The target is a YaiI/YqxD family protein from the bacterium Eremococcus coleocola, and the sequence shown may be one domain of it. The binder is a 65-residue minibinder, a small helical protein. Everything said here about contacts and outcomes is computed: it reports how a structure prediction model sees the interface, and nothing was measured at the bench.

Target sequence: MIKRILVDGDACPVLVQIIKLTDEFKLPCIVFASFDHYSSRPLPKHVRYQYLSPGPDVVDFAIFKASSAEDLVVTQDYGLASLLLAICYVMHQTGQLYSPENIEILLNQRHHHQVLRRLPKGKRIYTKVNYNLDQFEMKLRQFLRQEQIKVE

Starting binder sequence: SEAESLRLFDLGLPYILDRLRRRSAGDPRIQRLVDRFARRYKRMRRQGASAAEVLRAFREFMDEL

The two are predicted to dock like this:
């Protein structure tokens, strides 16, 4: 049973959804971010930011150091996810759970998504961002419900 | 499993170390730390190190950064 959610907070488009669901399921939520992404926004009492000095991969390493078997980590970083899968649950910002089976495919993909993002601004696929928000909330809720049933 | 954990490290560490090299091109200290850990990791895997030993070595590396 997971006991908290750790978030890679640098450029996380689903943070609102994570905060909503962690409140609903009574889980602590820790958001790791560099000071380059400082936010003065008021936060619910169950949410804590851990701000870190800027530097290469400092947020990723802080998450890895803080993680334990009872965590769910939300990150888009496939390298970090591959390491964390040895410790805990890891979910992509789309709501897809990483697994030992799918992580190799994700790491080896031939940059299909990178090619799409390199297109001119007017030709980018923005609908994936909207679907990712709704789908992420649905998938995280489904995961948390399944974790809750395990306790019962 | 131990084998699964080691496979996950084999997949993820090269990605992370390569990214660290790229992001720290102007920092010789980080470049040396990354190169030293890469060699240590390769040696550990060749010598049959456990997943726990690899995890400990990676944590030591992170502490040096």
């Amino acid at each position: 049973m997971i006991k908290r959610i750790l978030v890679d907070g640098d450029a996380c488009p689903v943070l609102v959804q994570i905060i909503k669901l962690t409140d609903e399921f009574k889980l602590p939520c820790i958001v790791f971010a560099s000071f380059d992404h400082y936010s003065s926004r008021p936060l619910p009492k169950h949410v804590r930011y851990q701000y870190l000095s800027p530097g290469p991969d400092v947020v990723d390493f802080a998450i890895f150091k803080a993680s334990s078997a009872e965590d769910l980590v939300v990150t888009q970083d496939y390298g970090l996810a591959s390491l964390l899968l040895a410790i805990c649950y890891v979910m992509h910002q789309t709501g897809q759970l990483y697994s030992p089976e799918n992580i190799e495919i994700l790491l080896n993909q031939r940059h299909h998504h990178q090619v799409l993002r390199r297109l001119p601004k007017g030709k980018r696929i923005y609908t994936k961002v909207n679907y990712n928000l709704d789908q992420f909330e649905m998938k995280l809720r489904q995961f948390l419900r399944q974790e809750q049933i395990k306790v019962e | 499993s131990e084998a699964e954990s080691l496979r996950l490290f084999d997949l993820g560490l090269p990605y992370i170390l390569d990214r660290l090299r790229r992001r720290s091109a102007g920092d010789p200290r980080i470049q040396r730390l990354v190169d030293r850990f890469a060699r240590r990791y390769k040696r550990m895997r060749r010598q049959g190190a456990s997943a726990a030993e690899v995890l400990r070595a990676f944590r030591e590396f992170m502490d040096e950064l």

The site on the target combines three kinds of surface. The first is greasy: F61, F64, L83, L85, A86 and I87, with P100 nearby. The second is acidic: D57, D60 and D77, with E104 standing apart from them. The third is a smaller basic element, K65 and R110.

The starting binder met this site with helices 1 and 3. On helix 1, L8 packed on L85, A86 and P100, and its backbone hydrogen-bonded to S82. F9, L13 and I16 covered L83 and its neighbors, L11 lay against E104, and Y15 against G79 and L107. R19 formed salt bridges with D57, D60 and D77, and R7 formed one with E104. On helix 3, L55, F58 and M62 packed around F64, while D63 paired with K65. L65, at the chain's end, touched F61.

Each mutant below is compared with the best design so far, which at first is the starting binder.

## Mutant 1: L55T

According to the structural model, L55T left binding to the target essentially unaffected. Residue 55 sits on helix 3, where the leucine packed on the target's F64. The smaller, more polar threonine still touched F64, which may be why little changed. The best design so far kept L55.

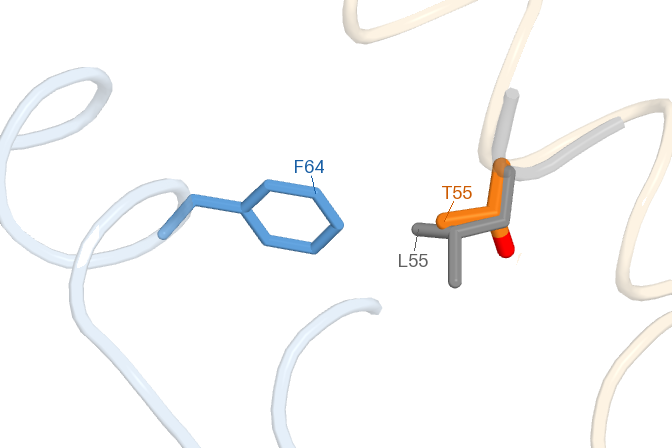
Close-up of L55T beside the target's F64, with the old side chain in gray, the new one in orange and the target in blue. These views use one predicted model apiece and draw its polar contacts as dashes; the text follows the consensus of the predictions, so the two can differ.

## Mutant 2: L8H, G12S, R19K, R59H

Applied to the best design so far, this set was predicted to disfavor binding strongly. Before the change, L8 packed on L85, A86 and P100, R19 bridged three aspartates, and G12 and R59 made only marginal contacts. Afterward the model could not place the binder reliably, so there were no new contacts to interpret. The four mutations cannot be separated, and none was kept.

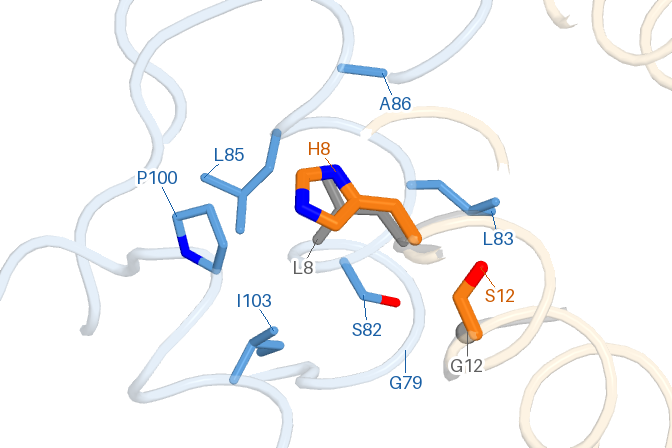
Close-up of L8H and G12S, with target residues G79, S82, L83, L85, A86, P100 and I103.

## Mutant 3: S5A, L8M, R59K, M62F

If these four mutations are made, the binder is predicted to bind the target better. A5 now packed on A86, and M8 kept L85, A86 and P100 but gave up its backbone bond to S82. K59 packed on F64 and K65 and hydrogen-bonded to K65's backbone. F62 added L83 to its contacts with F61, F64 and K65. The larger nonpolar surface may have helped, though credit belongs to the set. All four were carried forward.

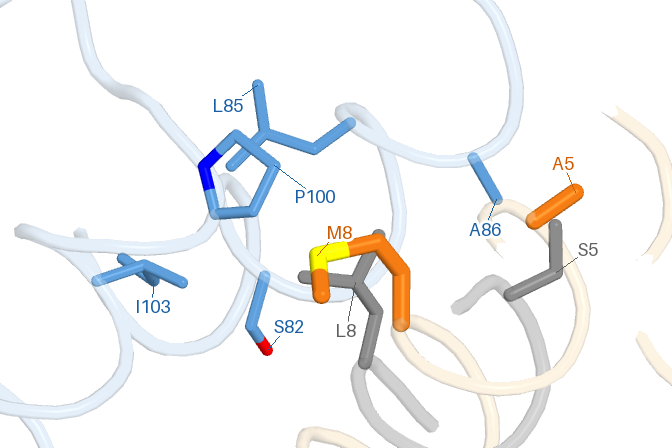
Close-up of L8M and S5A, with target residues S82, L85, A86, P100 and I103.

## Mutant 4: M8N

For the binder carrying M8N, association with the target was predicted to be strongly disfavored relative to the best design so far. M8 had packed on L85, A86 and P100; N8 kept only L85. A polar amide is probably a poor match for this nonpolar patch. As this was a single mutation, the predicted loss belongs to position 8. M8 stayed.

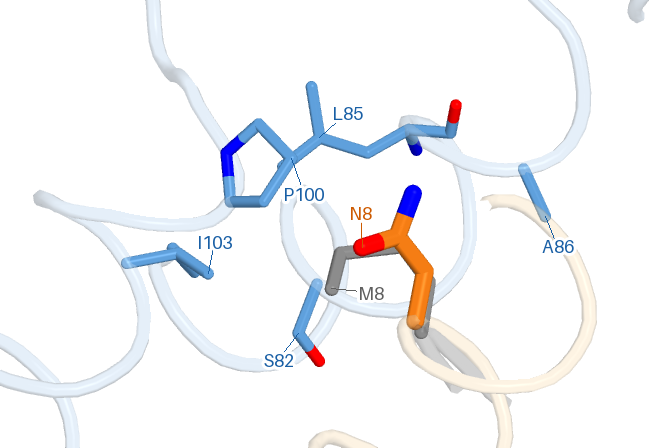
Close-up of M8N, with target residues S82, L85, A86, P100 and I103.

## Mutant 5: L11E

According to the structural model, L11E decreased binding to the target. L11, in the middle of helix 1, had packed on E104 and L107. E11 lost that packing and placed a negative charge near the target's own E104, so repulsion is a likely reason. L11 stayed.

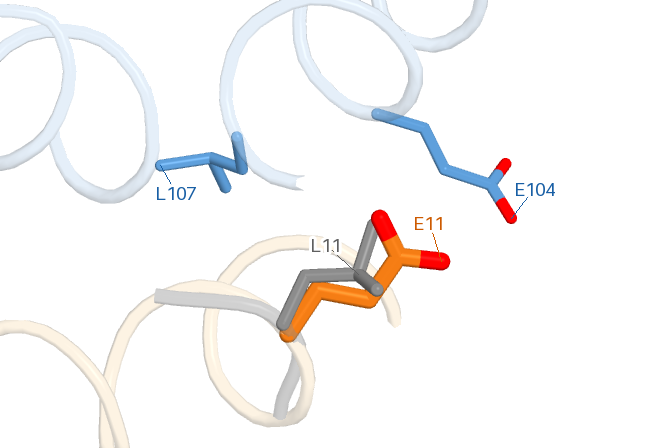
Close-up of L11E, with target residues E104 and L107.

## Mutant 6: F58T

Applied to the best design so far, F58T was predicted to be roughly binding-neutral. On helix 3, F58 had packed on F64 and L83, and T58 kept only F64. Meanwhile L13 on helix 1 picked up L83, which may have offset the loss. The best design so far kept F58.

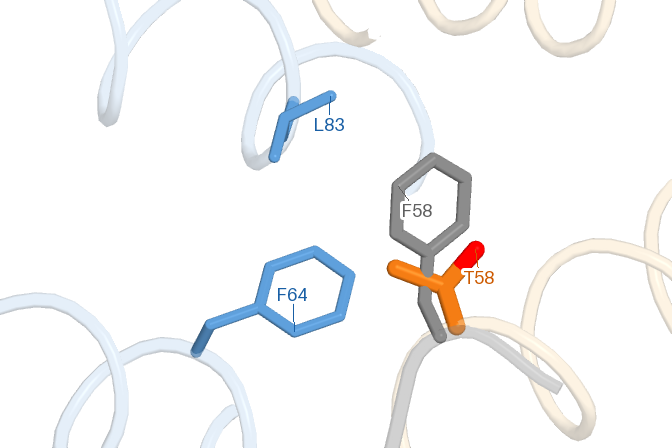
Close-up of F58T, with target residues F64 and L83.

## Mutant 7: L55T

If L55T is made in this background, the binder is predicted to bind the target better. This was the mutation of the first mutant, now in a binder that already had A5, M8, K59 and F62. L55 had touched F64 and I87, and T55 kept only I87. The contacts do not explain a gain; the lesson is that a mutation's predicted effect can depend on its surroundings. T55 was carried forward.

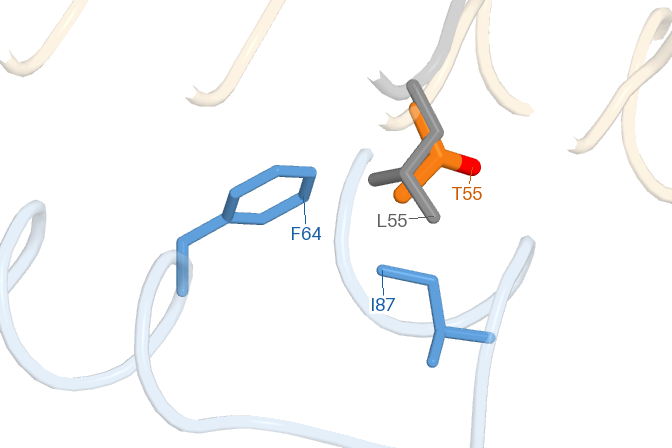
Close-up of L55T, with target residues F64 and I87.

## Mutant 8: E4D, L11G, R19Y, K59R

For the binder carrying these four mutations, association with the target was predicted to be strongly disfavored relative to the best design so far. D4 lost E4's contact with P100, and G11 lost nearly all of L11's packing. Y19 kept a hydrogen bond to D57 but no salt bridge, since tyrosine lacks arginine's positive charge. R59 reproduced K59's contacts. The blame cannot be divided among the four, and none was kept.

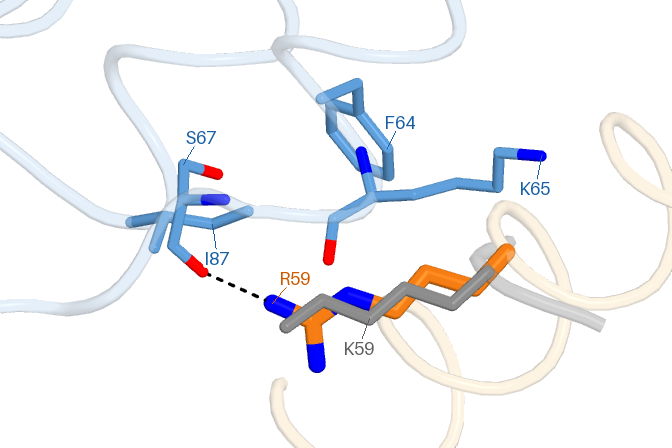
Close-up of K59R, with target residues F64, K65, S67 and I87.

## Mutant 9: L11V, Y15E, R19D, D63E

According to the structural model, this set greatly decreased binding to the target. V11 kept E104 but lost L107. E15 still lay against G79 and L107, and E63 still paired with K65. The sharpest change was at position 19, where three salt bridges gave way to an aspartate near the target's D57. Repulsion there is a plausible contributor, but the set does not isolate it. None of the four was kept.

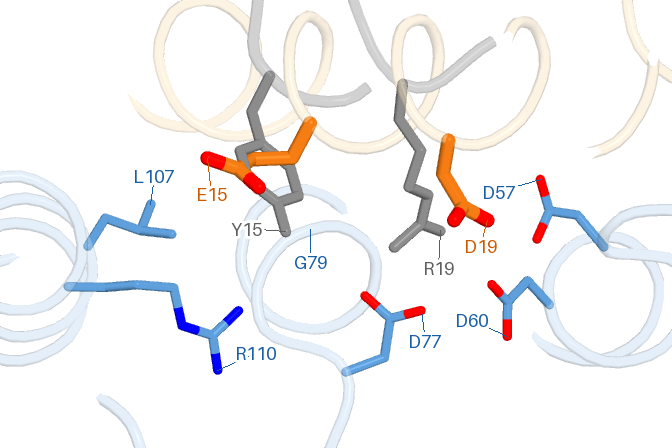
Close-up of Y15E and R19D, with target residues D57, D60, D77, G79, L107 and R110.

## Mutant 10: F9Y, L20I, F58T, L65I

Applied to the best design so far, this set was predicted to favor binding. Y9 kept F64 and A86 and added L83. I20 and I65 each held F61, as the leucines had, and T58 kept F64 while losing L83. Elsewhere, M8 gained I103 and L13 gained L83. The extra nonpolar contact may have helped, but no single mutation can claim the gain. All four were carried forward.

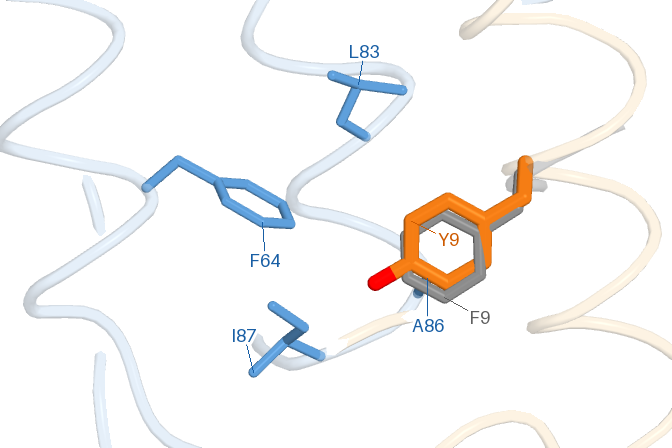
Close-up of F9Y, with target residues F64, L83, A86 and I87.

## Mutant 11: M8P, L13F, R19K, F62L

If these four mutations are made, the binder is predicted to bind the target much worse. P8 lost A86, F13 hardly reached L83, and L62 dropped L83 from its contacts. K19 kept its salt bridges with all three aspartates, so lost charge pairing is not an obvious cause. Weaker nonpolar packing around L83 and A86 may be. None of the four was kept.

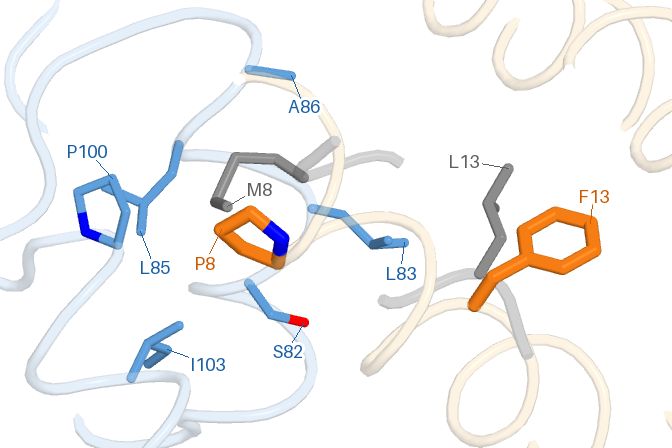
Close-up of M8P and L13F, with target residues S82, L83, L85, A86, P100 and I103.

## Mutant 12: M8L, L13F, K59Y, F62M

For the binder carrying this set, association with the target was predicted to be disfavored relative to the best design so far. L8 regained the backbone bond to S82 but lost I103. F13 still packed on L83, while M62 no longer did. Y59 stayed on F64 and K65 but lost K59's hydrogen bonds to the backbone of K65 and S67, perhaps a cost. The set was dropped whole.

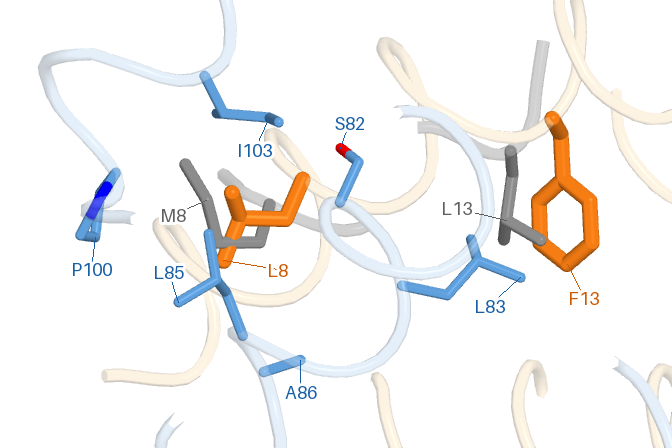
Close-up of M8L and L13F, with target residues S82, L83, L85, A86, P100 and I103.

## Mutant 13: E4V, Y9F, R19K, R22D

According to the structural model, this set decreased binding to the target. V4 packed on P100, and F9 kept all of Y9's packing. K19 held D57 and D77 but not D60, and D22 made no steady contact, although R22 had sat near the target's like-charged R110. The thinner salt-bridge network may have contributed, though the mutations remain entangled. None was kept.

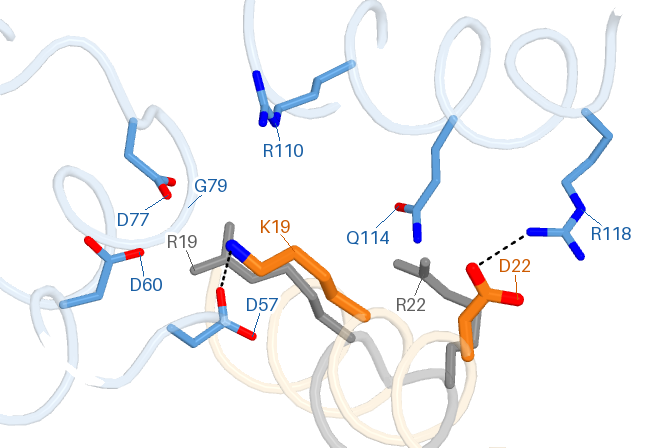
Close-up of R19K and R22D, with target residues D57, D60, D77, G79, R110, Q114 and R118.

## Mutant 14: R19E

Applied to the best design so far, R19E was predicted to disfavor binding. This single mutation tested position 19 alone. R19's salt bridges with D57, D60 and D77 disappeared, and E19 sat near D57 with the same negative charge. Lost attraction plus new repulsion is the likely reading. R19 stayed.

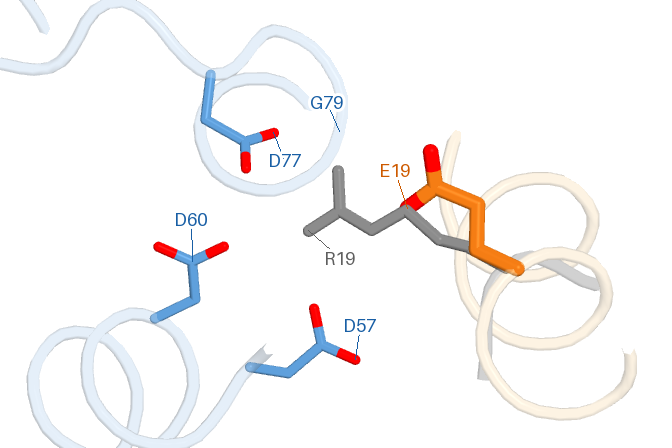
Close-up of R19E, with target residues D57, D60, D77 and G79.

## Mutant 15: L13I, I20E, R22Y, I65L

If these four mutations are made, the binder is predicted to bind the target worse. I13 barely met L83, Y22 had no steady partner, and L65 held F61 just as I65 had. E20 still touched F61 but brought a negative charge near D57, a plausible though unisolated penalty. None of the four was kept.

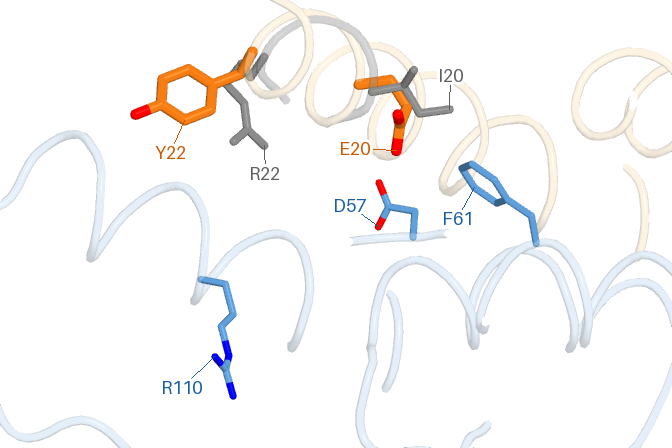
Close-up of I20E and R22Y, with target residues D57, F61 and R110.

## Mutant 16: K59R, F62K, D63N, I65P

For the binder carrying this set, association with the target was predicted to be strongly disfavored relative to the best design so far. All four positions lie at or near the end of the chain, where F62 had packed on F61, F64, K65 and L83, and D63 had paired with K65. The model gave no trustworthy placement for the mutant, so its contacts cannot be read. One suspicion is the lysine at 62, a charge replacing an aromatic ring on a greasy surface. The set was dropped.

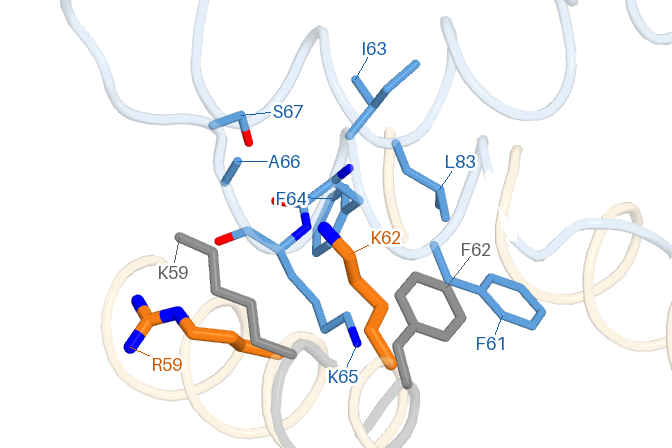
Close-up of F62K and K59R, with the mutant laid onto the earlier design's pose and target residues F61, I63, F64, K65, A66, S67 and L83.

## Mutant 17: R19I

According to the structural model, R19I decreased binding to the target. Isoleucine carries no charge, so all three salt bridges vanished and only a marginal contact with D57 remained. Unlike R19E, this mutation added no negative charge, which suggests that losing the arginine's attraction is costly in itself. R19 stayed.

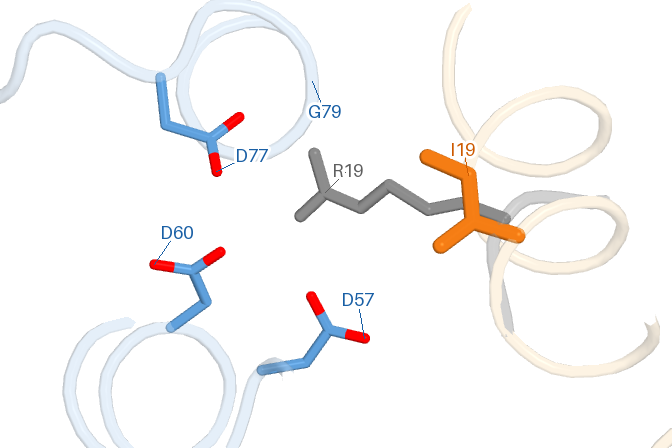
Close-up of R19I, with target residues D57, D60, D77 and G79.

## The best design overall

The best design was the one reached with mutant 10. It differs from the starting binder by S5A, L8M, F9Y, L20I, L55T, F58T, R59K, M62F and L65I, and it is predicted to bind far better than the start, with a confidently modelled interface.

Final binder sequence: SEAEALRMYDLGLPYILDRIRRRSAGDPRIQRLVDRFARRYKRMRRQGASAAEVTRATKEFFDEI

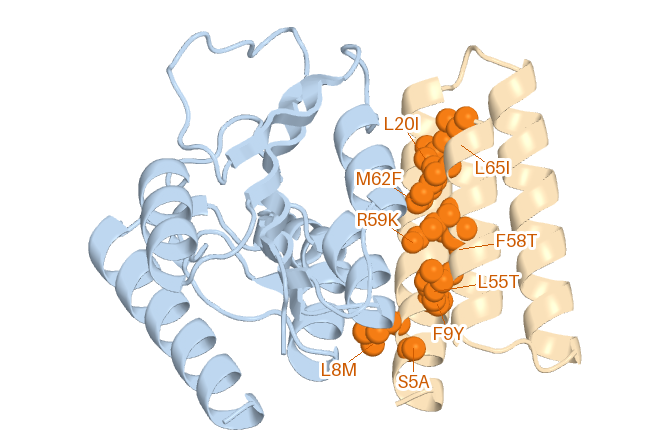
The whole final complex, with the target in pale blue, the binder in pale orange and the side chains that differ from the start as orange spheres.

## What this target wants from a binder

The predictions favor a positive charge at position 19, facing D57, D60 and D77. Arginine is the best supported choice: glutamate and isoleucine each lost on their own. Lysine could keep salt bridges there, but it appeared only in sets that lost, so its own effect is unknown.

They also favor nonpolar side chains at positions 8 and 11. Asparagine at 8 was costly alone, and methionine is the residue in the best design, though its edge over leucine was never isolated. At 11, leucine suits L107 and the neighborhood of E104, and an acid there should be avoided.

On helix 3, the predictions favor a broad aromatic at 62, against F61, F64 and L83, and a lysine at 59, which can reach the backbone of K65 and S67. Both arrived in a set that gained, and their replacements appeared only in sets that lost, so this support is indirect. The same holds for tyrosine at 9 and isoleucine at 20 and 65. Positions 55 and 58 tolerate threonine: at 58 it was neutral alone, and at 55 it was neutral in one background and helpful in another.

Above all, the predictions advise against negative charge near the aspartates or E104, and against polar groups on the patch formed by L85, A86 and P100.